The target is RsfS, a ribosomal silencing factor from Eubacteriales. Its site spans strands, helices and loops, mixing aromatic and aliphatic side chains with several acidic ones.

Target sequence: MTSLELAKEAAKILDSKKGIDIQAIGVREVTTLADYFVIAAGGSGTQVKALADEVEFQFKQLGISPNHIEGHRSNTWILLDYGNVVVHVFLKETRDFYDLERLWQDGEQIDLSSVLE

Starting antibody Fv: VH: QVQLVQSGAEVKKPGASVKVSCKASGYIFAMLLIHWVRQAPGQGLEWMGRISLLIGTTKYAPRLQDRVTMTRDTSTSTVYMELSSLRSEDTAVYYCARFENMSLEYWGQGTTVTVSS VL: DVVMTQSPLSLPVTLGQPASISCKSSQSVVFSKGFVNLNWFQQRPGQSPRRLIYWASDRASGVPDRFSGSGSGTDFTLKISRVEAEDVGVYYCMQLRHYPSTFGQGTRLEIK

This is the structural model for those sequences.
Amino acid sequence: MTSLELAKEAAKILDSKKGIDIQAIGVREVTTLADYFVIAAGGSGTQVKALADEVEFQFKQLGISPNHIEGHRSNTWILLDYGNVVVHVFLKETRDFYDLERLWQDGEQIDLSSVLE
Amino acid sequence: QVQLVQSGAEVKKPGASVKVSCKASGYIFAMLLIHWVRQAPGQGLEWMGRISLLIGTTKYAPRLQDRVTMTRDTSTSTVYMELSSLRSEDTAVYYCARFENMSLEYWGQGTTVTVSS
Amino acid sequence: DVVMTQSPLSLPVTLGQPASISCKSSQSVVFSKGFVNLNWFQQRPGQSPRRLIYWASDRASGVPDRFSGSGSGTDFTLKISRVEAEDVGVYYCMQLRHYPSTFGQGTRLEIK
Repeated sequence: MTSLELAKEAAKILDSKKGIDIQAIGVREVTTLADYFVIAAGGSGTQVKALADEVEFQFKQLGISPNHIEGHRSNTWILLDYGNVVVHVFLKETRDFYDLERLWQDGEQIDLSSVLE
Repeated sequence: QVQLVQSGAEVKKPGASVKVSCKASGYIFAMLLIHWVRQAPGQGLEWMGRISLLIGTTKYAPRLQDRVTMTRDTSTSTVYMELSSLRSEDTAVYYCARFENMSLEYWGQGTTVTVSS
Repeated sequence: DVVMTQSPLSLPVTLGQPASISCKSSQSVVFSKGFVNLNWFQQRPGQSPRRLIYWASDRASGVPDRFSGSGSGTDFTLKISRVEAEDVGVYYCMQLRHYPSTFGQGTRLEIK
């Protein structure tokens, strides 16, 4: 499974659990640490955790385990590191404090129209 | 297990500049945002600003914005705070701290900067 | 700027007795749906600050359950149910909801 395919699969999973503002961003021009960021928001701390848990669960069914999970029990931001693909789930109301608009401006927006409803 | 290690104590003359470093050990994505806080002797805590280690965006306390510059070096997982045109009232311990959960989760050991004529 | 006002500024307490510290913000630090940005830090003598409470009432990892936070809107409280010798230090409330982020003046807890 290519990194782009994995990024799109993460977005599809986040959409299936009603993730808000789901984006996939090519970040090669922003950082050397990953190829894609997949970003979604939840409307509550419970939803933030549920979104991240579902990605982890579904990827485990595919034999894919994360290298690292950050954010612990924060429920305002959870990060799942799958190597070249990094999944970020934010609490919607606090998302702006992470400067995400700069990431949008500097990264490559990936067309998700074929994988989102 | 994030550790923030700061550079050593500095003694400066009025009018000089100081540059304090804060190096993250551990997982680099955990340092998406680093805040700087200072504490003058016998005084409370003053927020100075913050920087994104990953994308380099900054936001400074209005009272300091003309004199403070924050930069980063992703290859060494290090952020820097530079304060120019130093005055005796800039004598303080300078802390870096990791932003998490709309809070400052982990703090560096502090860097004492003494400004004396 | 949001002003964070703590009281008392000095708090002598007998070992084993409860302690209570108030923090009032000049503006609401609430996000919608009850997310409250109120943080408490402990600074022991000669040490860096340590996070105790975030989201007004959630204890940070490794913080004993004798520490509790409560409050809403603009009025918040940190309680220590039974003060121990290791609790000596200065306690600060903080908000990160509004720019610039601000701290209370600090409350010095001492054993009398």

Nothing here is measured; all structures and binding effects are computational predictions. Numbering is sequential along each chain. Binder residues are marked VH or VL, and unmarked residues are the target's. Each round makes swaps in the reference, the best design so far.

Q: Do VH R50Y, I55Y and R98F damage predicted binding?

A: They do, severely, and are dropped. In the reference, VH Arg50 in CDR-H2 and VH Arg98 in CDR-H3 form salt bridges with Asp99 and Glu70, while VH Ile55 rests against Arg102. Aromatic rings cannot replace those charge pairs, a plausible cost, but the variant has no reliable pose to inspect.

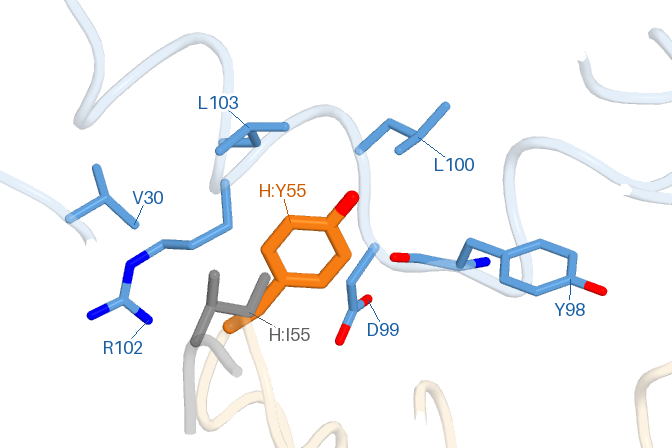
VH I55Y overlaid on the reference pose near Asp99, Arg102 and Leu103, with the old side chain gray, the new one orange and target residues blue. Here and below, any dashes link polar atoms that lie close in one sampled model; a bond that most other predictions lack is treated as absent in the text.

Q: In the model, do VH F29W, VH L32K and VL F31L tighten or loosen the complex?

A: Neither; it fares about the same, and the reference stays. In CDR-H1, VH Lys32 keeps the contact with Trp77 and adds a salt bridge to Glu70, but VH Trp29 retains only Leu33 from a broad hydrophobic patch. VL Leu31 gives up Thr94, and VL Ser32 stops hydrogen bonding to Glu93. Gains and losses may cancel.

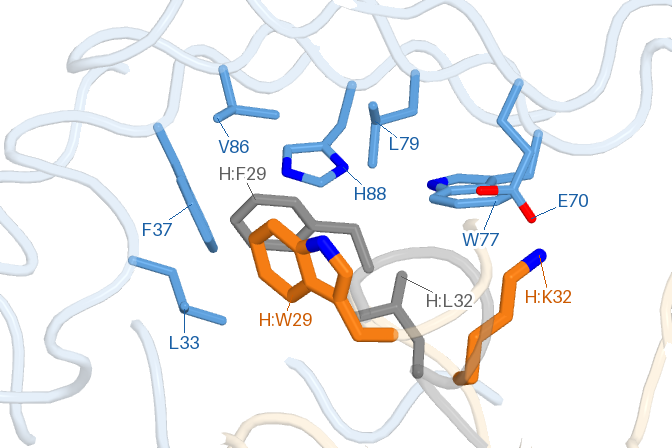
VH F29W and L32K with target Leu33, Phe37, Glu70 and Trp77.

Q: Do VH I55L, VL F31L and VL Y54Q weaken the modelled interaction?

A: No, it is predicted to tighten, and this becomes the reference. VH Leu55 reaches Asp99 and Leu103 as well as Arg102, perhaps because leucine branches farther from the backbone than isoleucine. VL Leu31 still meets Glu93 and Phe97, and the framework swap at VL 54 removes only a glancing contact with Arg73. No single swap can be credited.

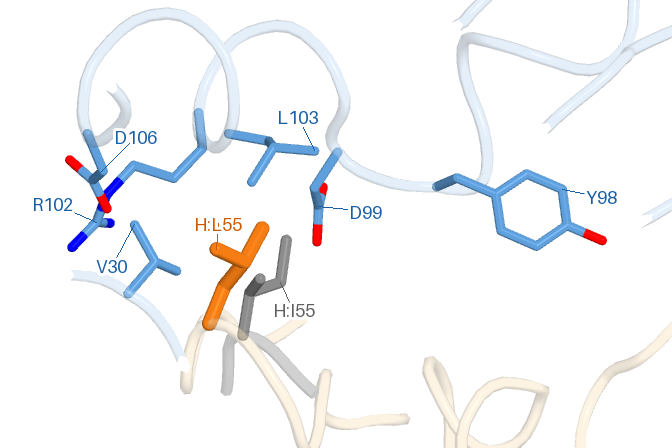
VH I55L beside Asp99, Arg102 and Leu103.

Q: Keep, cut or indifferent: what is the call on VH A30E, VH N101G and VL L31F?

A: Cut; predicted binding is far worse, with no dependable pose. VH Ala30 sits against Trp77, where a larger, charged glutamate may fit poorly. Glycine removes the side chain of VH Asn101, which hydrogen bonds to Thr76, and may loosen CDR-H3. The VL swap merely restores the starting residue.

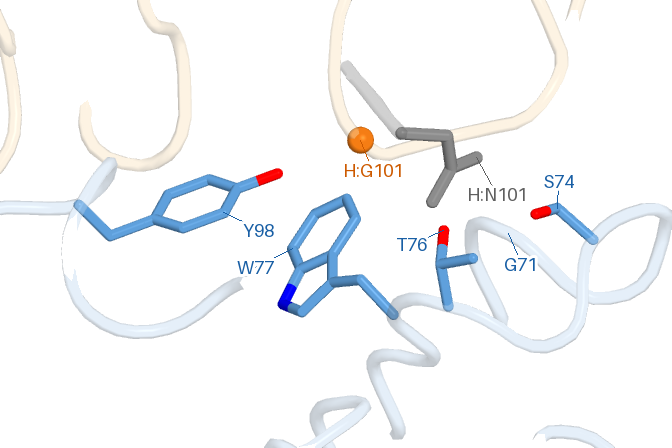
VH N101G overlaid on the reference pose near Ser74, Thr76 and Trp77.

Q: Is a variant with VH I28W, VH T57R and VL W55S expected to bind less or more avidly than the reference?

A: Far less avidly in the model, so it is set aside. In the reference, VH Ile28 touches Leu33, VL Trp55 covers Thr76, and VH Thr57 hydrogen bonds to Asp99 beside Arg102. A new arginine could repel Arg102, and serine offers much less surface than tryptophan, though the variant's placement is uncertain.

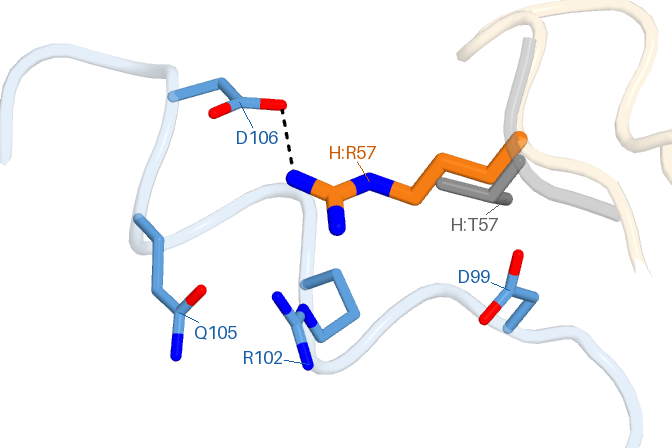
VH T57R near Asp99, Arg102 and Asp106.

Q: Do VH E100S, VL L31N and VL F35M improve predicted binding, or are they a liability?

A: They are a serious liability and are not kept. Removing VH Glu100 should ease repulsion from Glu70. However, CDR-L1 also loses VL Leu31, against Glu93 and Phe97, and the ring of VL Phe35, against Thr76 and Leu91. Lost packing may outweigh the relief, but no trustworthy structure confirms this.

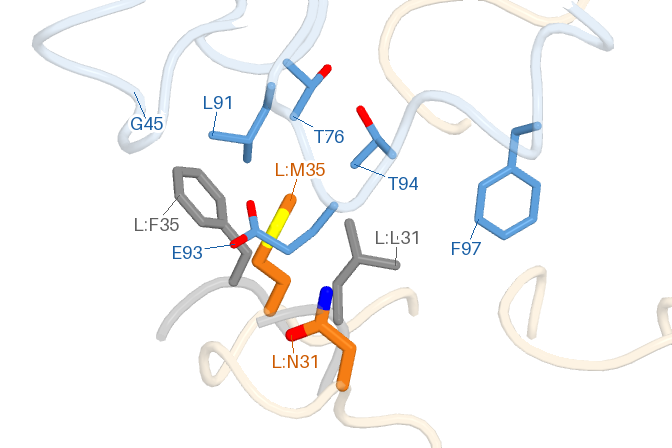
VL F35M and L31N with Thr76, Leu91, Glu93 and Phe97.

Q: Does computed binding suffer with VH F99E, VH N101G and VL R97E?

A: It does, badly, and the reference holds. VH Phe99 lies against Phe97 and Tyr98, while VL Arg97 in CDR-L3 only grazes Phe97. The model cannot settle on a pose for the variant. This second setback involving VH N101G suggests that the Thr76 hydrogen bond matters, without isolating it.

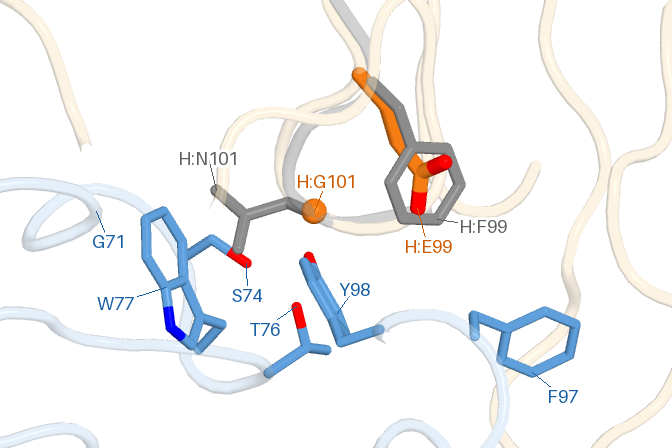
VH N101G and F99E overlaid on the reference pose near Thr76, Phe97 and Tyr98.

Q: Is the modelled complex tighter or looser with VH F29G, VH S52D and VL W55Y?

A: Much looser in the prediction, with no clear pose, so the swaps go. VH Phe29 nestles among Leu33, Ala34, Leu79 and Val86, space that glycine cannot fill. VH Asp52 would bring a like charge near Asp99, and VL Tyr55 offers Thr76 a smaller ring. Any of these could contribute.

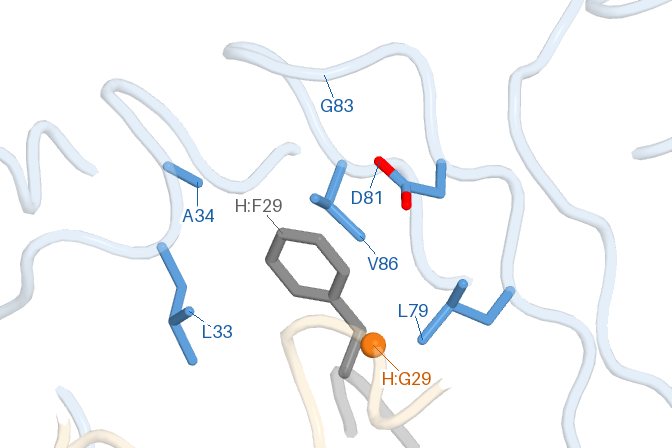
VH F29G with target Leu33, Ala34, Leu79 and Val86.

Q: Do VH T57V, VH E105D and VL F35H weaken the predicted interaction?

A: Yes, greatly, and none is kept. Valine matches the shape of VH Thr57 but has no hydroxyl to offer Asp99. Histidine is more polar than VL Phe35 and may suit Leu91 less well. VH Glu105 has no steady contact, so suspicion falls on the other two, although the new geometry is unresolved.

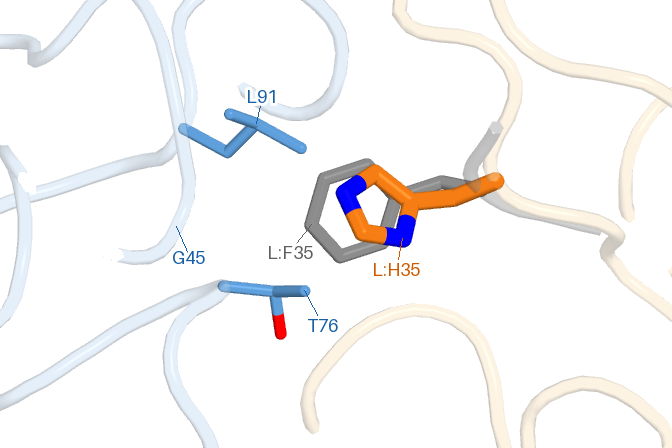
VL F35H overlaid on the reference pose near Gly45, Thr76 and Leu91.

Q: What is the call on VH M102F, VL K33D and VL F35Y: keep, cut or indifferent?

A: Cut; predicted binding worsens. VH Phe102 adds Thr76 to methionine's contacts with Thr94 and Phe97, and VL Asp33 gains a hydrogen bond to the Gly45 backbone. Yet VL Tyr35 leaves Thr76 and Leu91, and VL Leu31 loses Phe97. That packing may be worth more than the new contacts, which include a salt bridge from VL Arg97 to Glu93.

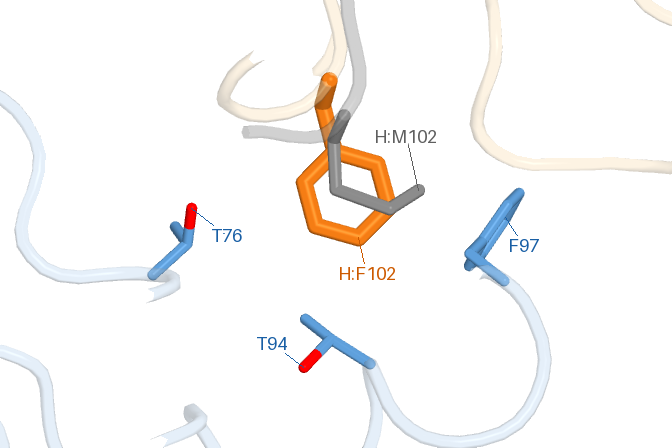
VH M102F with Thr76, Thr94 and Phe97.

Q: With VH L33G, VH N101F and VL S32D, is predicted binding less or more avid?

A: Far less avid, and the reference remains. Glycine removes the side chain that VH Leu33 sets against Tyr98, a phenyl ring at VH 101 cannot hydrogen bond to Thr76, and VL Asp32 would face the like-charged Glu93. Without a credible pose, these are only possible causes.

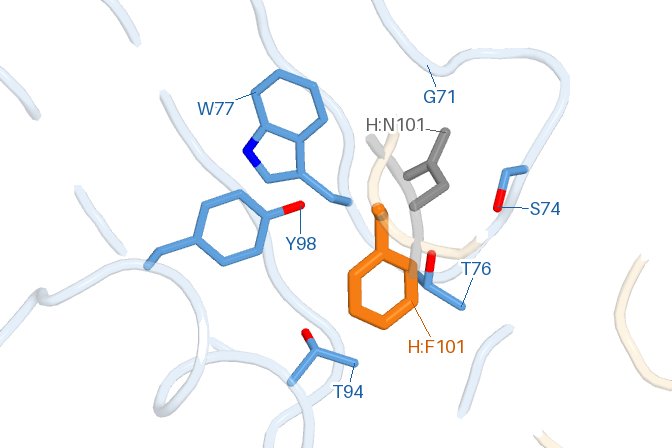
VH N101F overlaid on the reference pose near Thr76, Trp77 and Tyr98.

Q: Are VH Y27F, F29Y and R98L an improvement in the model, or a liability?

A: Neither; they are roughly neutral and are not carried forward. VH Phe27 keeps His68 but loses the hydrogen bond to Asp81, VH Tyr29 retains only Leu79, and VH Leu98 gives up the Glu70 salt bridge. The contacts do not explain why these losses cost so little.

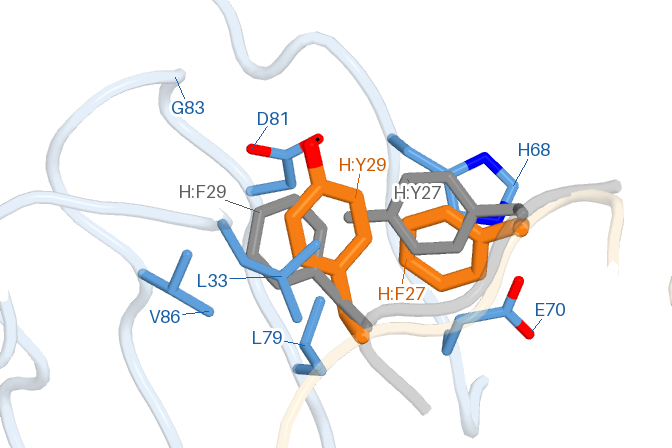
VH F29Y and Y27F with His68, Leu79 and Asp81.

Q: Do VL L31K and S32K damage predicted binding?

A: They do, heavily, and both are rejected. VL Lys31 hydrogen bonds to the Glu93 backbone and VL Lys32 forms a salt bridge with its side chain, but leucine's contact with Phe97 is gone. Exposed charge pairs often yield little, and adjacent lysines may suit this partly hydrophobic surface poorly.

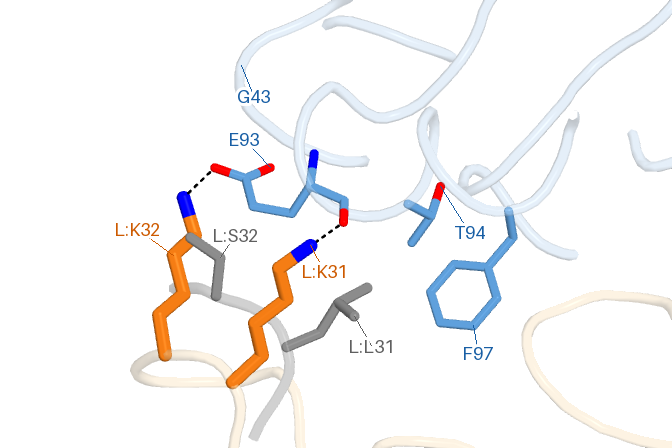
VL L31K and S32K near Glu93, Thr94 and Phe97.

Q: Do VH M31L and F99D tighten or loosen the computed complex?

A: They tighten it in the model, giving a new reference. VH Met31 has no steady contact, whereas VH Leu31 reaches His88 and Phe90 on the target's strands. VH Asp99 keeps Phe97 but loses Tyr98. Nearby, VH Leu33 and VL Leu96 pick up Phe97 as VL Leu31 shifts to Leu91. New hydrophobic packing may drive the gain, but neither swap is tested alone.

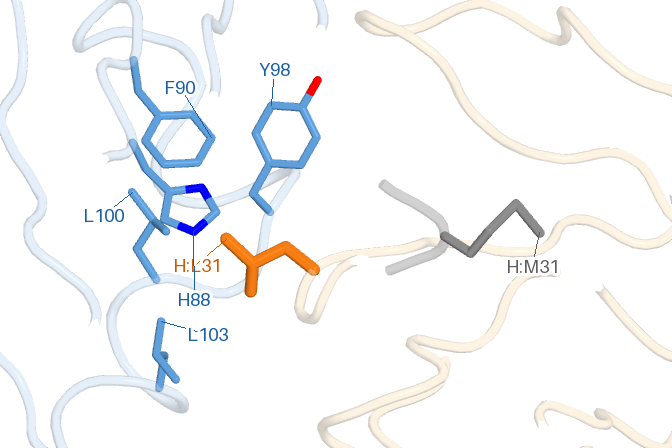
VH M31L near His88, Phe90 and Tyr98, with the earlier binder overlaid on the new pose.

Q: Do VH K59N, VH D99F and VL G34E weaken the modelled interaction?

A: No, it is predicted to tighten, and all three are kept. The restored VH Phe99 meets Tyr98, where aspartate touches Phe97. VL Glu34 hydrogen bonds to the Gly45 backbone from a previously idle position, and the VH 59 swap sheds only a faint contact with Asp96. VH Asn101 also gains a backbone hydrogen bond to Tyr98. The benefit may be shared.

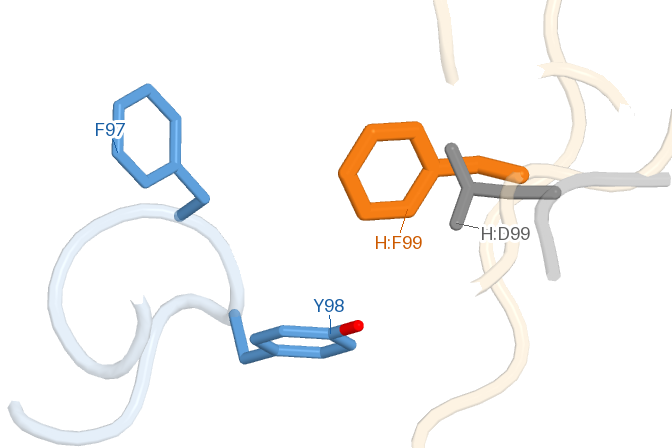
VH D99F beside Phe97 and Tyr98.

The best design overall ranks far above the start and has a confidently predicted interface. It carries VH M31L, I55L and K59N with VL F31L, G34E and Y54Q.

Its sequence: VH: QVQLVQSGAEVKKPGASVKVSCKASGYIFALLLIHWVRQAPGQGLEWMGRISLLLGTTNYAPRLQDRVTMTRDTSTSTVYMELSSLRSEDTAVYYCARFENMSLEYWGQGTTVTVSS VL: DVVMTQSPLSLPVTLGQPASISCKSSQSVVLSKEFVNLNWFQQRPGQSPRRLIQWASDRASGVPDRFSGSGSGTDFTLKISRVEAEDVGVYYCMQLRHYPSTFGQGTRLEIK

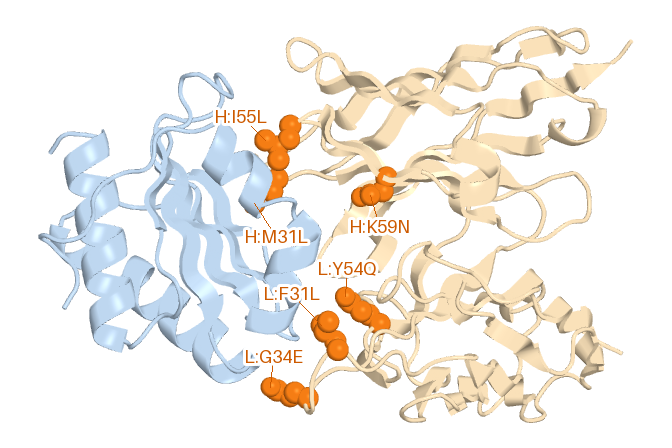
The final complex, with the target pale blue, the binder pale orange and side chains that differ from the start as orange spheres.

The predictions favor hydrophobic packing supported by well-placed polar contacts. In the best design, VH Leu31 meets His88 and Phe90, VH Leu55 meets Arg102 and Leu103, and VH Leu33 and Phe99 cover Tyr98, although VH 99 can also accept aspartate. On the light chain, they favor a nonpolar VL 31 near Phe97, phenylalanine at VL 35 against Leu91, and tryptophan at VL 55 against Thr76.

The polar contacts to preserve are VH Arg50 and Thr57 with target Asp99, VH Asn101 with Thr76, and VL Glu34 with the Gly45 backbone. The bonds from VH Tyr27 and Arg98 appear more dispensable. The predictions disfavor glycine in place of contacting side chains, more polar rings at VL 35, and paired lysines at VL 31 and 32. Since every swap is tested in company, each of these preferences remains an inference.